Side-chain swaps in an antibody Fv against a BrnT family toxin

Target, a BrnT family toxin from unclassified Candidatus Omnitrophota (residues unprefixed): MNIHAFDWDEKNENHIAEHGVAIFEVEEAILFSRPFYERSREGRYVAYCVTEEGRYLFIVFVIKGSGRIRVISARDMTEKEKHYYKKRKGMK

Starting Fv (heavy chain H: and light chain L:, each numbered sequentially): VH: EVQLVQSGAEVKKPGESLKISCKGSGYTSTVIFIGWVRQMPGKGLEWMGYILLKHSSTRYSEKFKVQVTISADKSISTAYLQWSSLKASDTAMYYCARHSKVDDGPAVPNVWGQGTLVTVSS VL: DIVMTQTPLSLSVTPGQPASISCRSSQSVVNSGGPTVLHWYLQKPGQSPQLLIYEVSNRFSGVPDRFSGSGSGTDFTLKISRVEAEDVGVYYCMQRLRGSYTFGQGTKVEIK

The predicted pose of the binder on its target:
């Protein structure tokens, strides 16, 4: 999955801000790492990724076409999700 | 074809301010990270920091974070590197570089400006 | 900060002969089961740096296949199977782990 563009508006920016997540954290985590992607229900996707500062993010998004996505939500991973992500990445 | 065009060479005295520029193509929806790299005369490359043009979010190398300011004007697709008070040790070539993904891998600096020579002497 | 140490700092090579450049990091540059964020750049005389190899071993578009990268953990190598006159310049390894960017000192490659 080659993501290089994001649809941001006041609604989704405010939504991720409720979890203390900034736009640039989402963009850095997706652009500067190799996220683990899973398909979710209703045509949504999940990205498990890590920011440049080492913050573990759980990001829900929809594909808008040609490497463009709309973020639905973004938050810190739970401890269970971190364990799952590390296992899938071959981490300890 | 993406190009980064930097402002021209500068000759300055210690204590003067300076703002140099790096201009690229228009970037209304694509995420663009522009980084700055210093190369002192006869020395290697040093990463200074980068800026996300769209939101003016910055990250600095610890070495440079109190020495320079990185800024942007997204309306003209331009990033800036700025000193409030130049020192002779700021004499160097300064490059800007655009980060972009290569394949489905992490973004890397892969398009570079031509460089701006800054000379600071009394 | 992660220190990147290149050896040798200078190479003088007979045309057509191989060259090998070592890059050692002070810490692992493998991000937690993810990609190794180790890249190689060439700066030809009077030019801006150009990307050669990304993520240890992947050649960037247009880079001749005489260039190859290898390594893991803290030890990495760039090889040129047959050096040509156009390969003259300074080669840098670079790491970018968690927003911390560091270049090696550079290795100057010259033709004998």
């Amino acid at each position: 999955m080659n993501i290089h563009a994001f649809d941001w508006d006041e609604k989704n920016e405010n939504h991720i801000a409720e979890h203390g997540v900034a736009i640039f954290e989402v963009e850095e985590a997706i652009l500067f790492s190799r996220p683990f992607y899973e398909r979710s229900r209703e045509g949504r996707y999940v990205a498990y990724c890590v920011t440049e500062e080492g913050r573990y993010l759980f990001i829900v998004f929809v594909i808008k076409g040609s490497g463009r996505i709309r973020v639905i939500s973004a938050r810190d991973m739970t401890e269970k999700e971190k364990h799952y992500y590390k296992k899938r990445k071959g981490m300890k | 074809e993406v190009q980064l065009v930097q402002s021209g060479a500068e000759v300055k005295k210690p204590g003067e301010s300076l703002k140099i520029s790096c201009k690229g193509s228009g970037y209304t929806s694509t995420v663009i990270f522009i980084g700055w790299v210093r190369q002192m005369p006869g020395k290697g490359l040093e990463w200074m920091g980068y800026i996300l043009l769209k939101h003016s979010s910055t990250r600095y190398s610890e070495k440079f974070k109190v020495q320079v300011t990185i800024s942007a004007d997204k309306s003209i697709s331009t990033a800036y590197l700025q000193w409030s008070s130049l020192k002779a040790s700021d004499t160097a070539m300064y490059y800007c570089a655009r980060h972009s993904k290569v394949d489905d891998g992490p973004a890397v600096p892969n398009v570079w400006g031509q460089g701006t020579l800054v000379t600071v002497s009394s | 900060d992660i220190v990147m140490t290149q050896t040798p700092l200078s190479l003088s090579v007979t045309p057509g002969q191989p060259a090998s450049i070592s890059c050692r990091s002070s810490q692992s540059v493998v991000n937690s089961g993810g990609p190794t964020v180790l890249h190689w750049y060439l700066q030809k005389p009077g030019q801006s740096p150009q990307l050669l190899i990304y993520e240890v071993s992947n050649r960037f578009s247009g880079v001749p296949d005489r260039f190859s990268g290898s390594g893991s953990g803290t030890d990495f190598t760039l090889k040129i199977s047959r050096v040509e006159a156009e390969d003259v310049g300074v080669y840098y390894c670079m790491q970018r782990l968690r927003g911390s960017y560091t270049f090696g000192q550079g290795t100057k490659v010259e033709i004998k």

Every structure and binding effect here was computed, and none was measured.

1. The candidate with R to Y at position H:59 and K to L at position H:101 showed far poorer predicted binding and was dropped. H:R59 had formed salt bridges with target E28 and E53, while H:K101 had hydrogen-bonded to the I30 backbone and lain against L31. No reliable pose remained, and the loss could not be assigned to either swap alone.

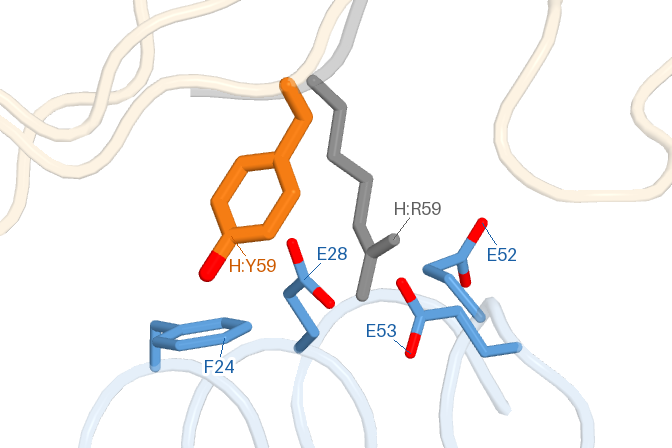
R to Y at H:59, overlaid on the earlier pose near E28 and E53, with the old side chain gray, the new one orange and target residues blue. Throughout, dashed lines are the polar contacts of just the one model drawn; the text counts only contacts that most of the models share.

2. Introducing H to Y at position H:55 and G to E at position L:33 left predicted affinity about unchanged, so the baseline stood. Tyrosine rested against I23 as histidine had. The glutamate reached S33, where glycine had only grazed K89 and M91, but nearby L:P35 lost its contact with R34.

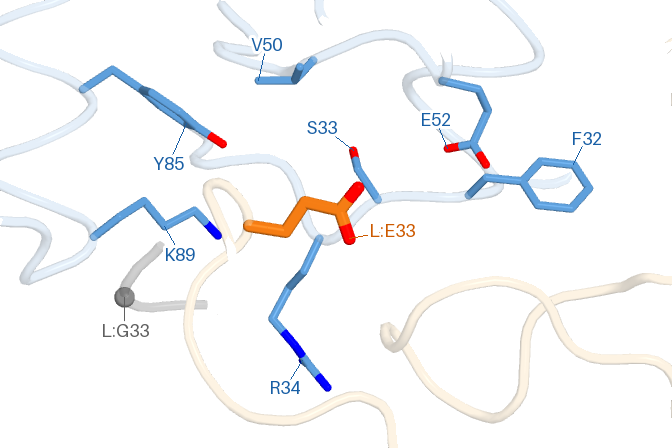
G to E at L:33 near S33, R34 and K89, with the old binder overlaid on the new pose.

3. Upon swapping P to N at position L:35, the complex was predicted to form about as readily, and proline stayed. Both side chains lay against R34 from CDR-L1, so a neutral amide apparently offered that arginine little more than the ring did.

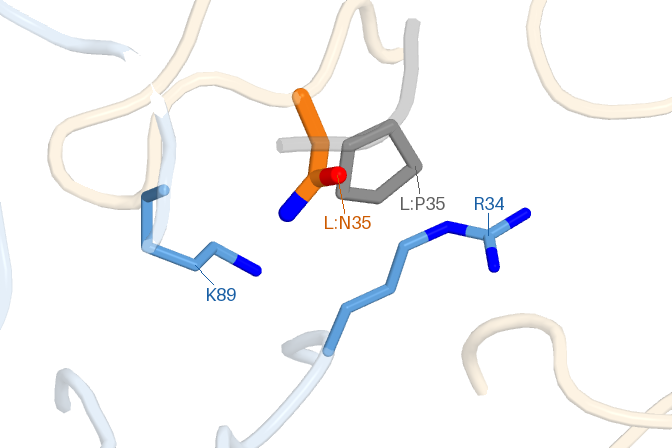
P to N at L:35, with R34 and K89.

4. With K to D at position H:54, the Fv was predicted to bind better, and this became the baseline. The CDR-H2 lysine had only brushed F6 and W8. Aspartate sat near E27, a like charge, and although H:L52 gained contact with E27, several contacts elsewhere disappeared. These changes did not readily explain the gain.

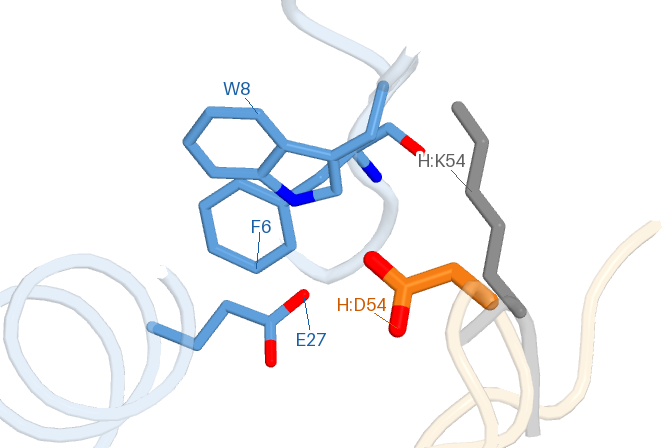
K to D at H:54 near F6, W8 and E27, with the old binder overlaid on the new pose.

5. The candidate with R to I at position L:96 showed far poorer predicted binding and was discarded. This CDR-L3 arginine had lain against F32 while forming a salt bridge with E52. Isoleucine gave no dependable pose, plausibly because a short, branched hydrocarbon supplies neither the reach nor the charge.

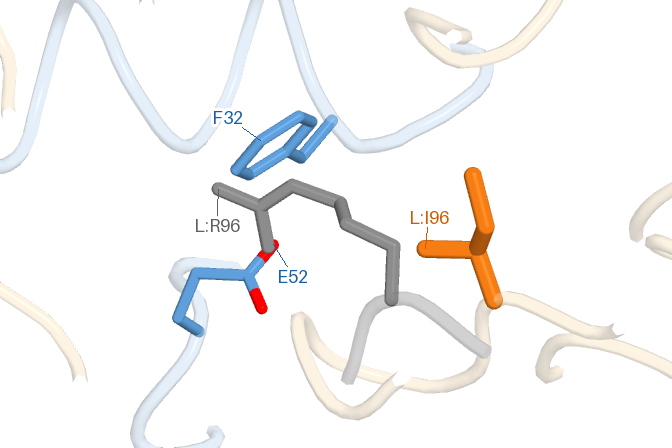
R to I at L:96, with F32 and E52.

6. Introducing R to S at position L:96 and Y to F at position L:101 sharply decreased predicted affinity, and neither was kept. Again the Fv could not be placed with confidence. L:Y101 had only skimmed F32, so losing the arginine's hold on F32 and E52 was the likelier cause, given candidate 5.

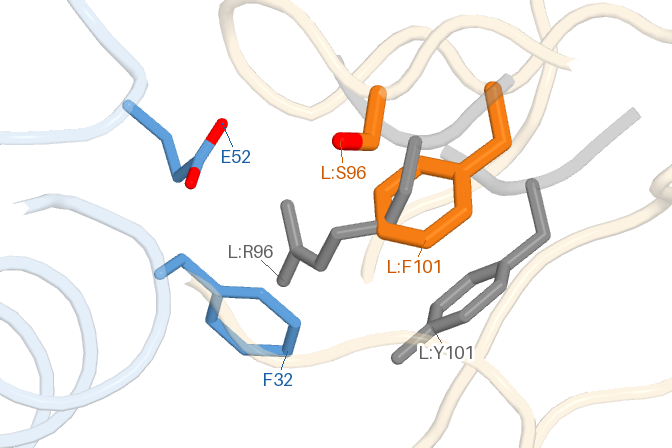
R to S at L:96 and Y to F at L:101, with F32 and E52.

7. Upon swapping I to T at position H:32, the modelled complex formed about as readily, leaving the baseline in place. The CDR-H1 isoleucine had touched target H4, A5 and L31, whereas the smaller, more polar threonine made no consistent contact. That packing apparently contributed little in this pose.

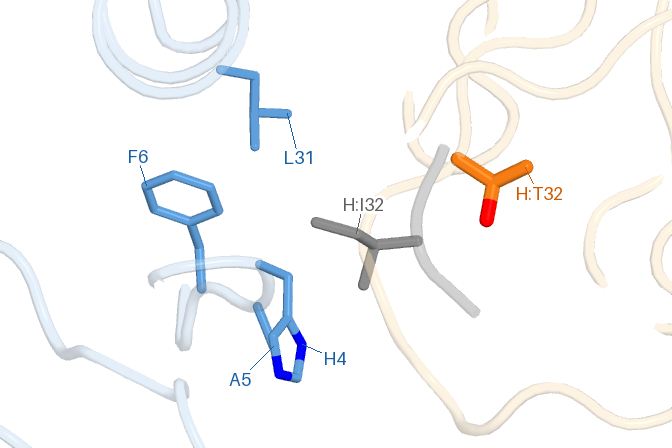
I to T at H:32, with target H4, A5 and L31.

8. As for S to A at position H:57, the candidate was predicted to bind about the same and was not adopted. Serine had no regular partner on the target, while alanine met F24. A methyl group suits an aromatic face, but presumably buried too little surface to matter.

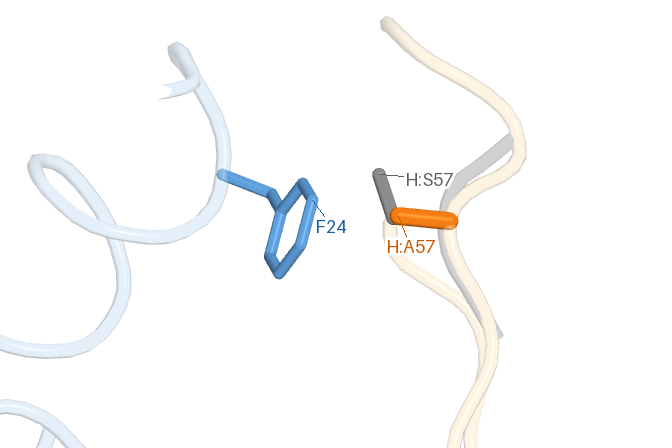
S to A at H:57 beside F24, with the old binder overlaid on the new pose.

9. The candidate with D to Q at position H:104 showed poorer predicted binding, so aspartate stayed. It had hydrogen-bonded from CDR-H3 to the M1 backbone, whereas glutamine only grazed M1 and N2. H:K101 also lost its bonds to the I30 and S33 backbone. The short carboxylate may have seated this loop better than the longer amide.

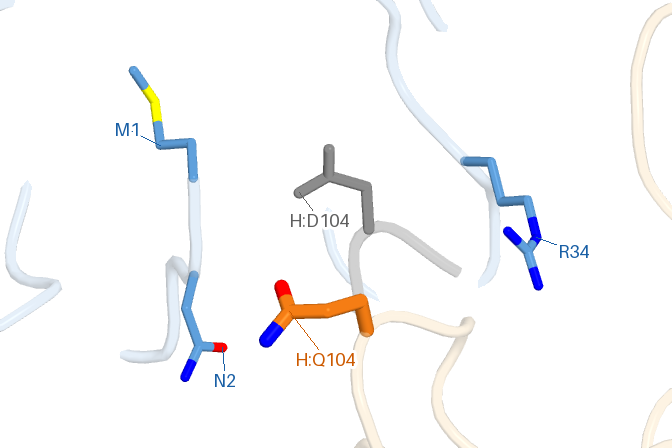
D to Q at H:104, with M1, N2 and R34.

10. Introducing Y to F at position H:50 decreased predicted affinity, and the swap was rejected. The ring still lay against F32, but the hydrogen bond to E28 went with the hydroxyl. Since the residues differ only in that group, this CDR-H2 site probably needed a donor for the carboxylate as well as aromatic packing.

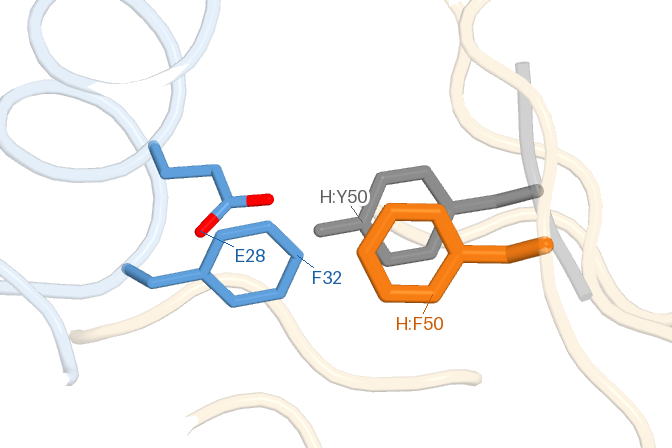
Y to F at H:50, with E28 and F32.

11. Upon swapping P to D at position L:35, the complex was predicted to form more readily, giving a new baseline. Proline had by then scarcely reached R34; aspartate lay against it and formed salt bridges with both R34 and K89. L:S32 also gained contacts with V50, G54 and Y56, although H:K101 lost its bonds to the target backbone. Similarly sized asparagine had made no difference on an earlier baseline, which pointed to the negative charge.

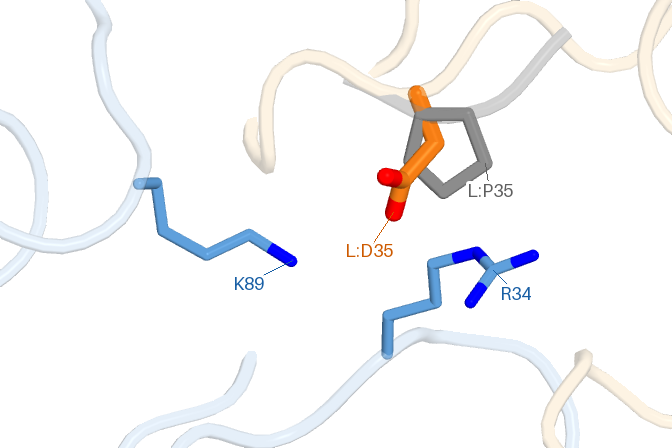
P to D at L:35, with R34 and K89.

12. With G to N at position L:33, the Fv was predicted to bind far worse, and glycine was retained. Asparagine turned glancing contacts into hydrogen bonds with S33 and Y85 and packing against V50. However, L:S32 lost its packing against G54 and Y56, and L:D35 its bridge to K89. Glutamate had been tolerated here in candidate 2, so the trouble may have been specific to asparagine or to the loop's arrangement around L:D35.

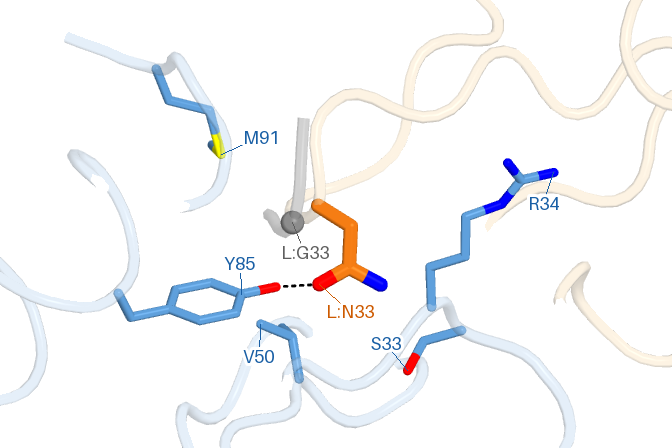
G to N at L:33, with S33, V50 and Y85.

13. The candidate with R to Y at position L:98 showed essentially unchanged predicted binding and was set aside. Arginine had hardly touched E52, while tyrosine spread across E52, E53 and G54. Laying a ring on this polar, acidic stretch seemed to bring no net benefit.

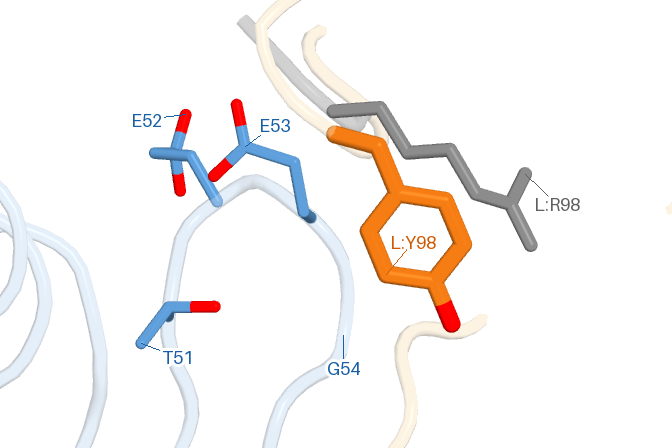
R to Y at L:98, with E52, E53 and G54.

14. Introducing T to D at position H:30 and V to I at position H:31 left predicted affinity about where it was, and the baseline held. The main-chain hydrogen bond with target H4 passed from H:30 to H:31. Isoleucine touched H4, A5 and F6, where valine had touched F6, E27 and L31, suggesting a roughly even trade.

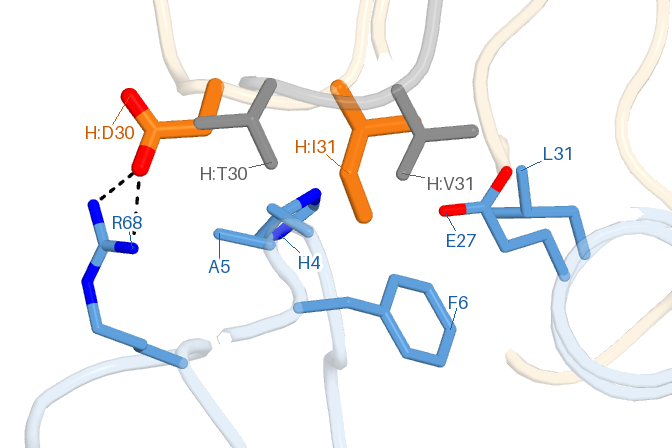
T to D at H:30 and V to I at H:31, with target H4, A5, F6, E27 and L31.

15. Upon swapping H to S at position H:55 and G to S at position L:99, the complex was predicted to form more readily, and both entered the baseline. H:S55 exchanged histidine's packing against I23 for a hydrogen bond to E27. L:S99 kept its backbone bond to E52 and added a hydrogen bond to E28. The pose shifted, bringing H:D54 to the F6 backbone and taking H:V31 off F6 and L31. Small hydroxyls plausibly suited these acidic helix residues, but neither swap was tested alone.

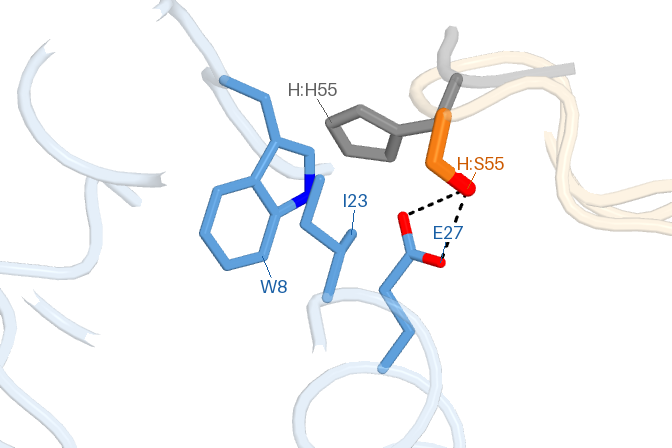
H to S at H:55 near W8, I23 and E27, with the old binder overlaid on the new pose.

16. As for R to K at position L:98, the candidate was predicted to bind worse, so arginine remained. Both residues carried a positive charge and bonded to E52 through their backbone, and tyrosine had been tolerated earlier. The contacts left this loss unexplained.

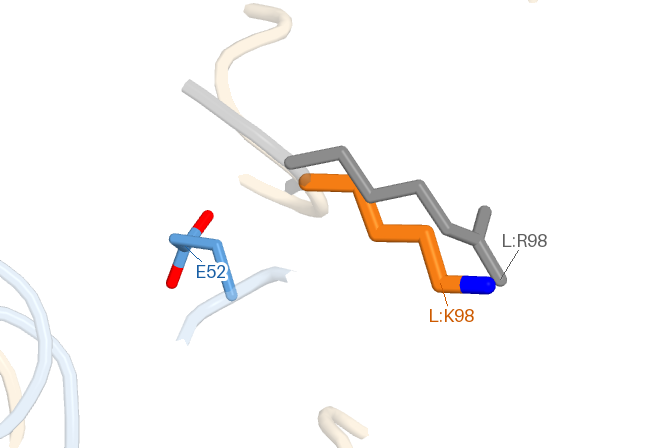
R to K at L:98, with E52.

17. The candidate with K to F at position H:101 showed poorer predicted binding and was not kept. Lysine had lain along L31 and donated hydrogen bonds to the I30 and S33 backbone. Phenylalanine touched target H4, L31 and F32 but could make neither bond, and H:D54 lost its F6 packing and a salt bridge with R68. Candidate 11 had improved despite losing the lysine's bonds, so the ring's bulk may also have mattered.

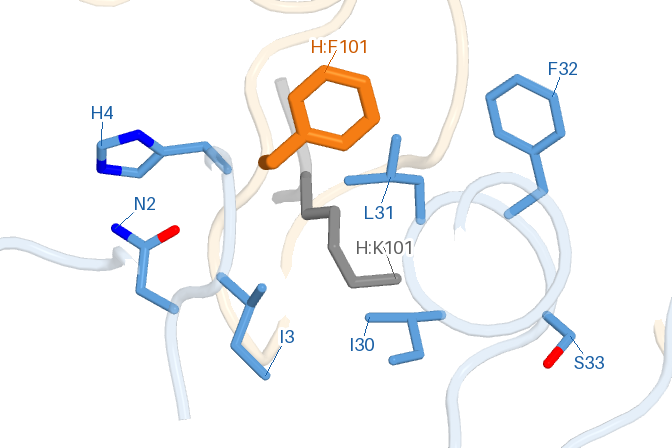
K to F at H:101, with target H4, I30, L31, F32 and S33.

The best design was candidate 15, predicted to bind far better than the start. It carried K to D at H:54, H to S at H:55, P to D at L:35 and G to S at L:99.

Its sequence: VH: EVQLVQSGAEVKKPGESLKISCKGSGYTSTVIFIGWVRQMPGKGLEWMGYILLDSSSTRYSEKFKVQVTISADKSISTAYLQWSSLKASDTAMYYCARHSKVDDGPAVPNVWGQGTLVTVSS VL: DIVMTQTPLSLSVTPGQPASISCRSSQSVVNSGGDTVLHWYLQKPGQSPQLLIYEVSNRFSGVPDRFSGSGSGTDFTLKISRVEAEDVGVYYCMQRLRSSYTFGQGTKVEIK

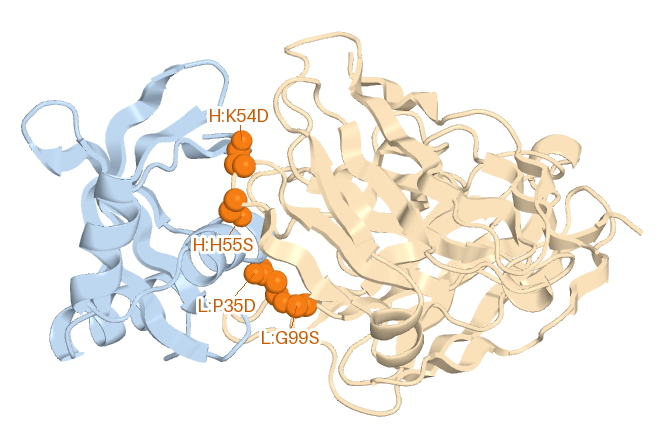
The whole final complex, with the target pale blue, the binder pale orange and side chains that differ from the start as orange spheres.

The predictions favored a binder that covered the target's hydrophobic L31 and F32 while satisfying the polar groups around them. H:F33 and H:P106 supplied packing, but the clearest preferences were for side chains that did both jobs: arginine at L:96 for F32 and E52, tyrosine at H:50 for F32 and E28, and lysine at H:101 for L31 and the neighbouring backbone. Around that centre, they favored aspartate at L:35, joining L:E55 at R34, and at H:104, by M1. Aspartate was also preferred at H:54, which ended up by F6 and R68. The serines at H:55 and L:99 were favored as a pair, facing E27 and E28, with H:R59 also bridging to E28.

The predictions argued against replacing those dual-purpose side chains with purely hydrophobic ones, and against asparagine at L:33, glutamine at H:104 or lysine at L:98. Extra packing alone, as at H:57 or L:98, brought no expected gain in affinity.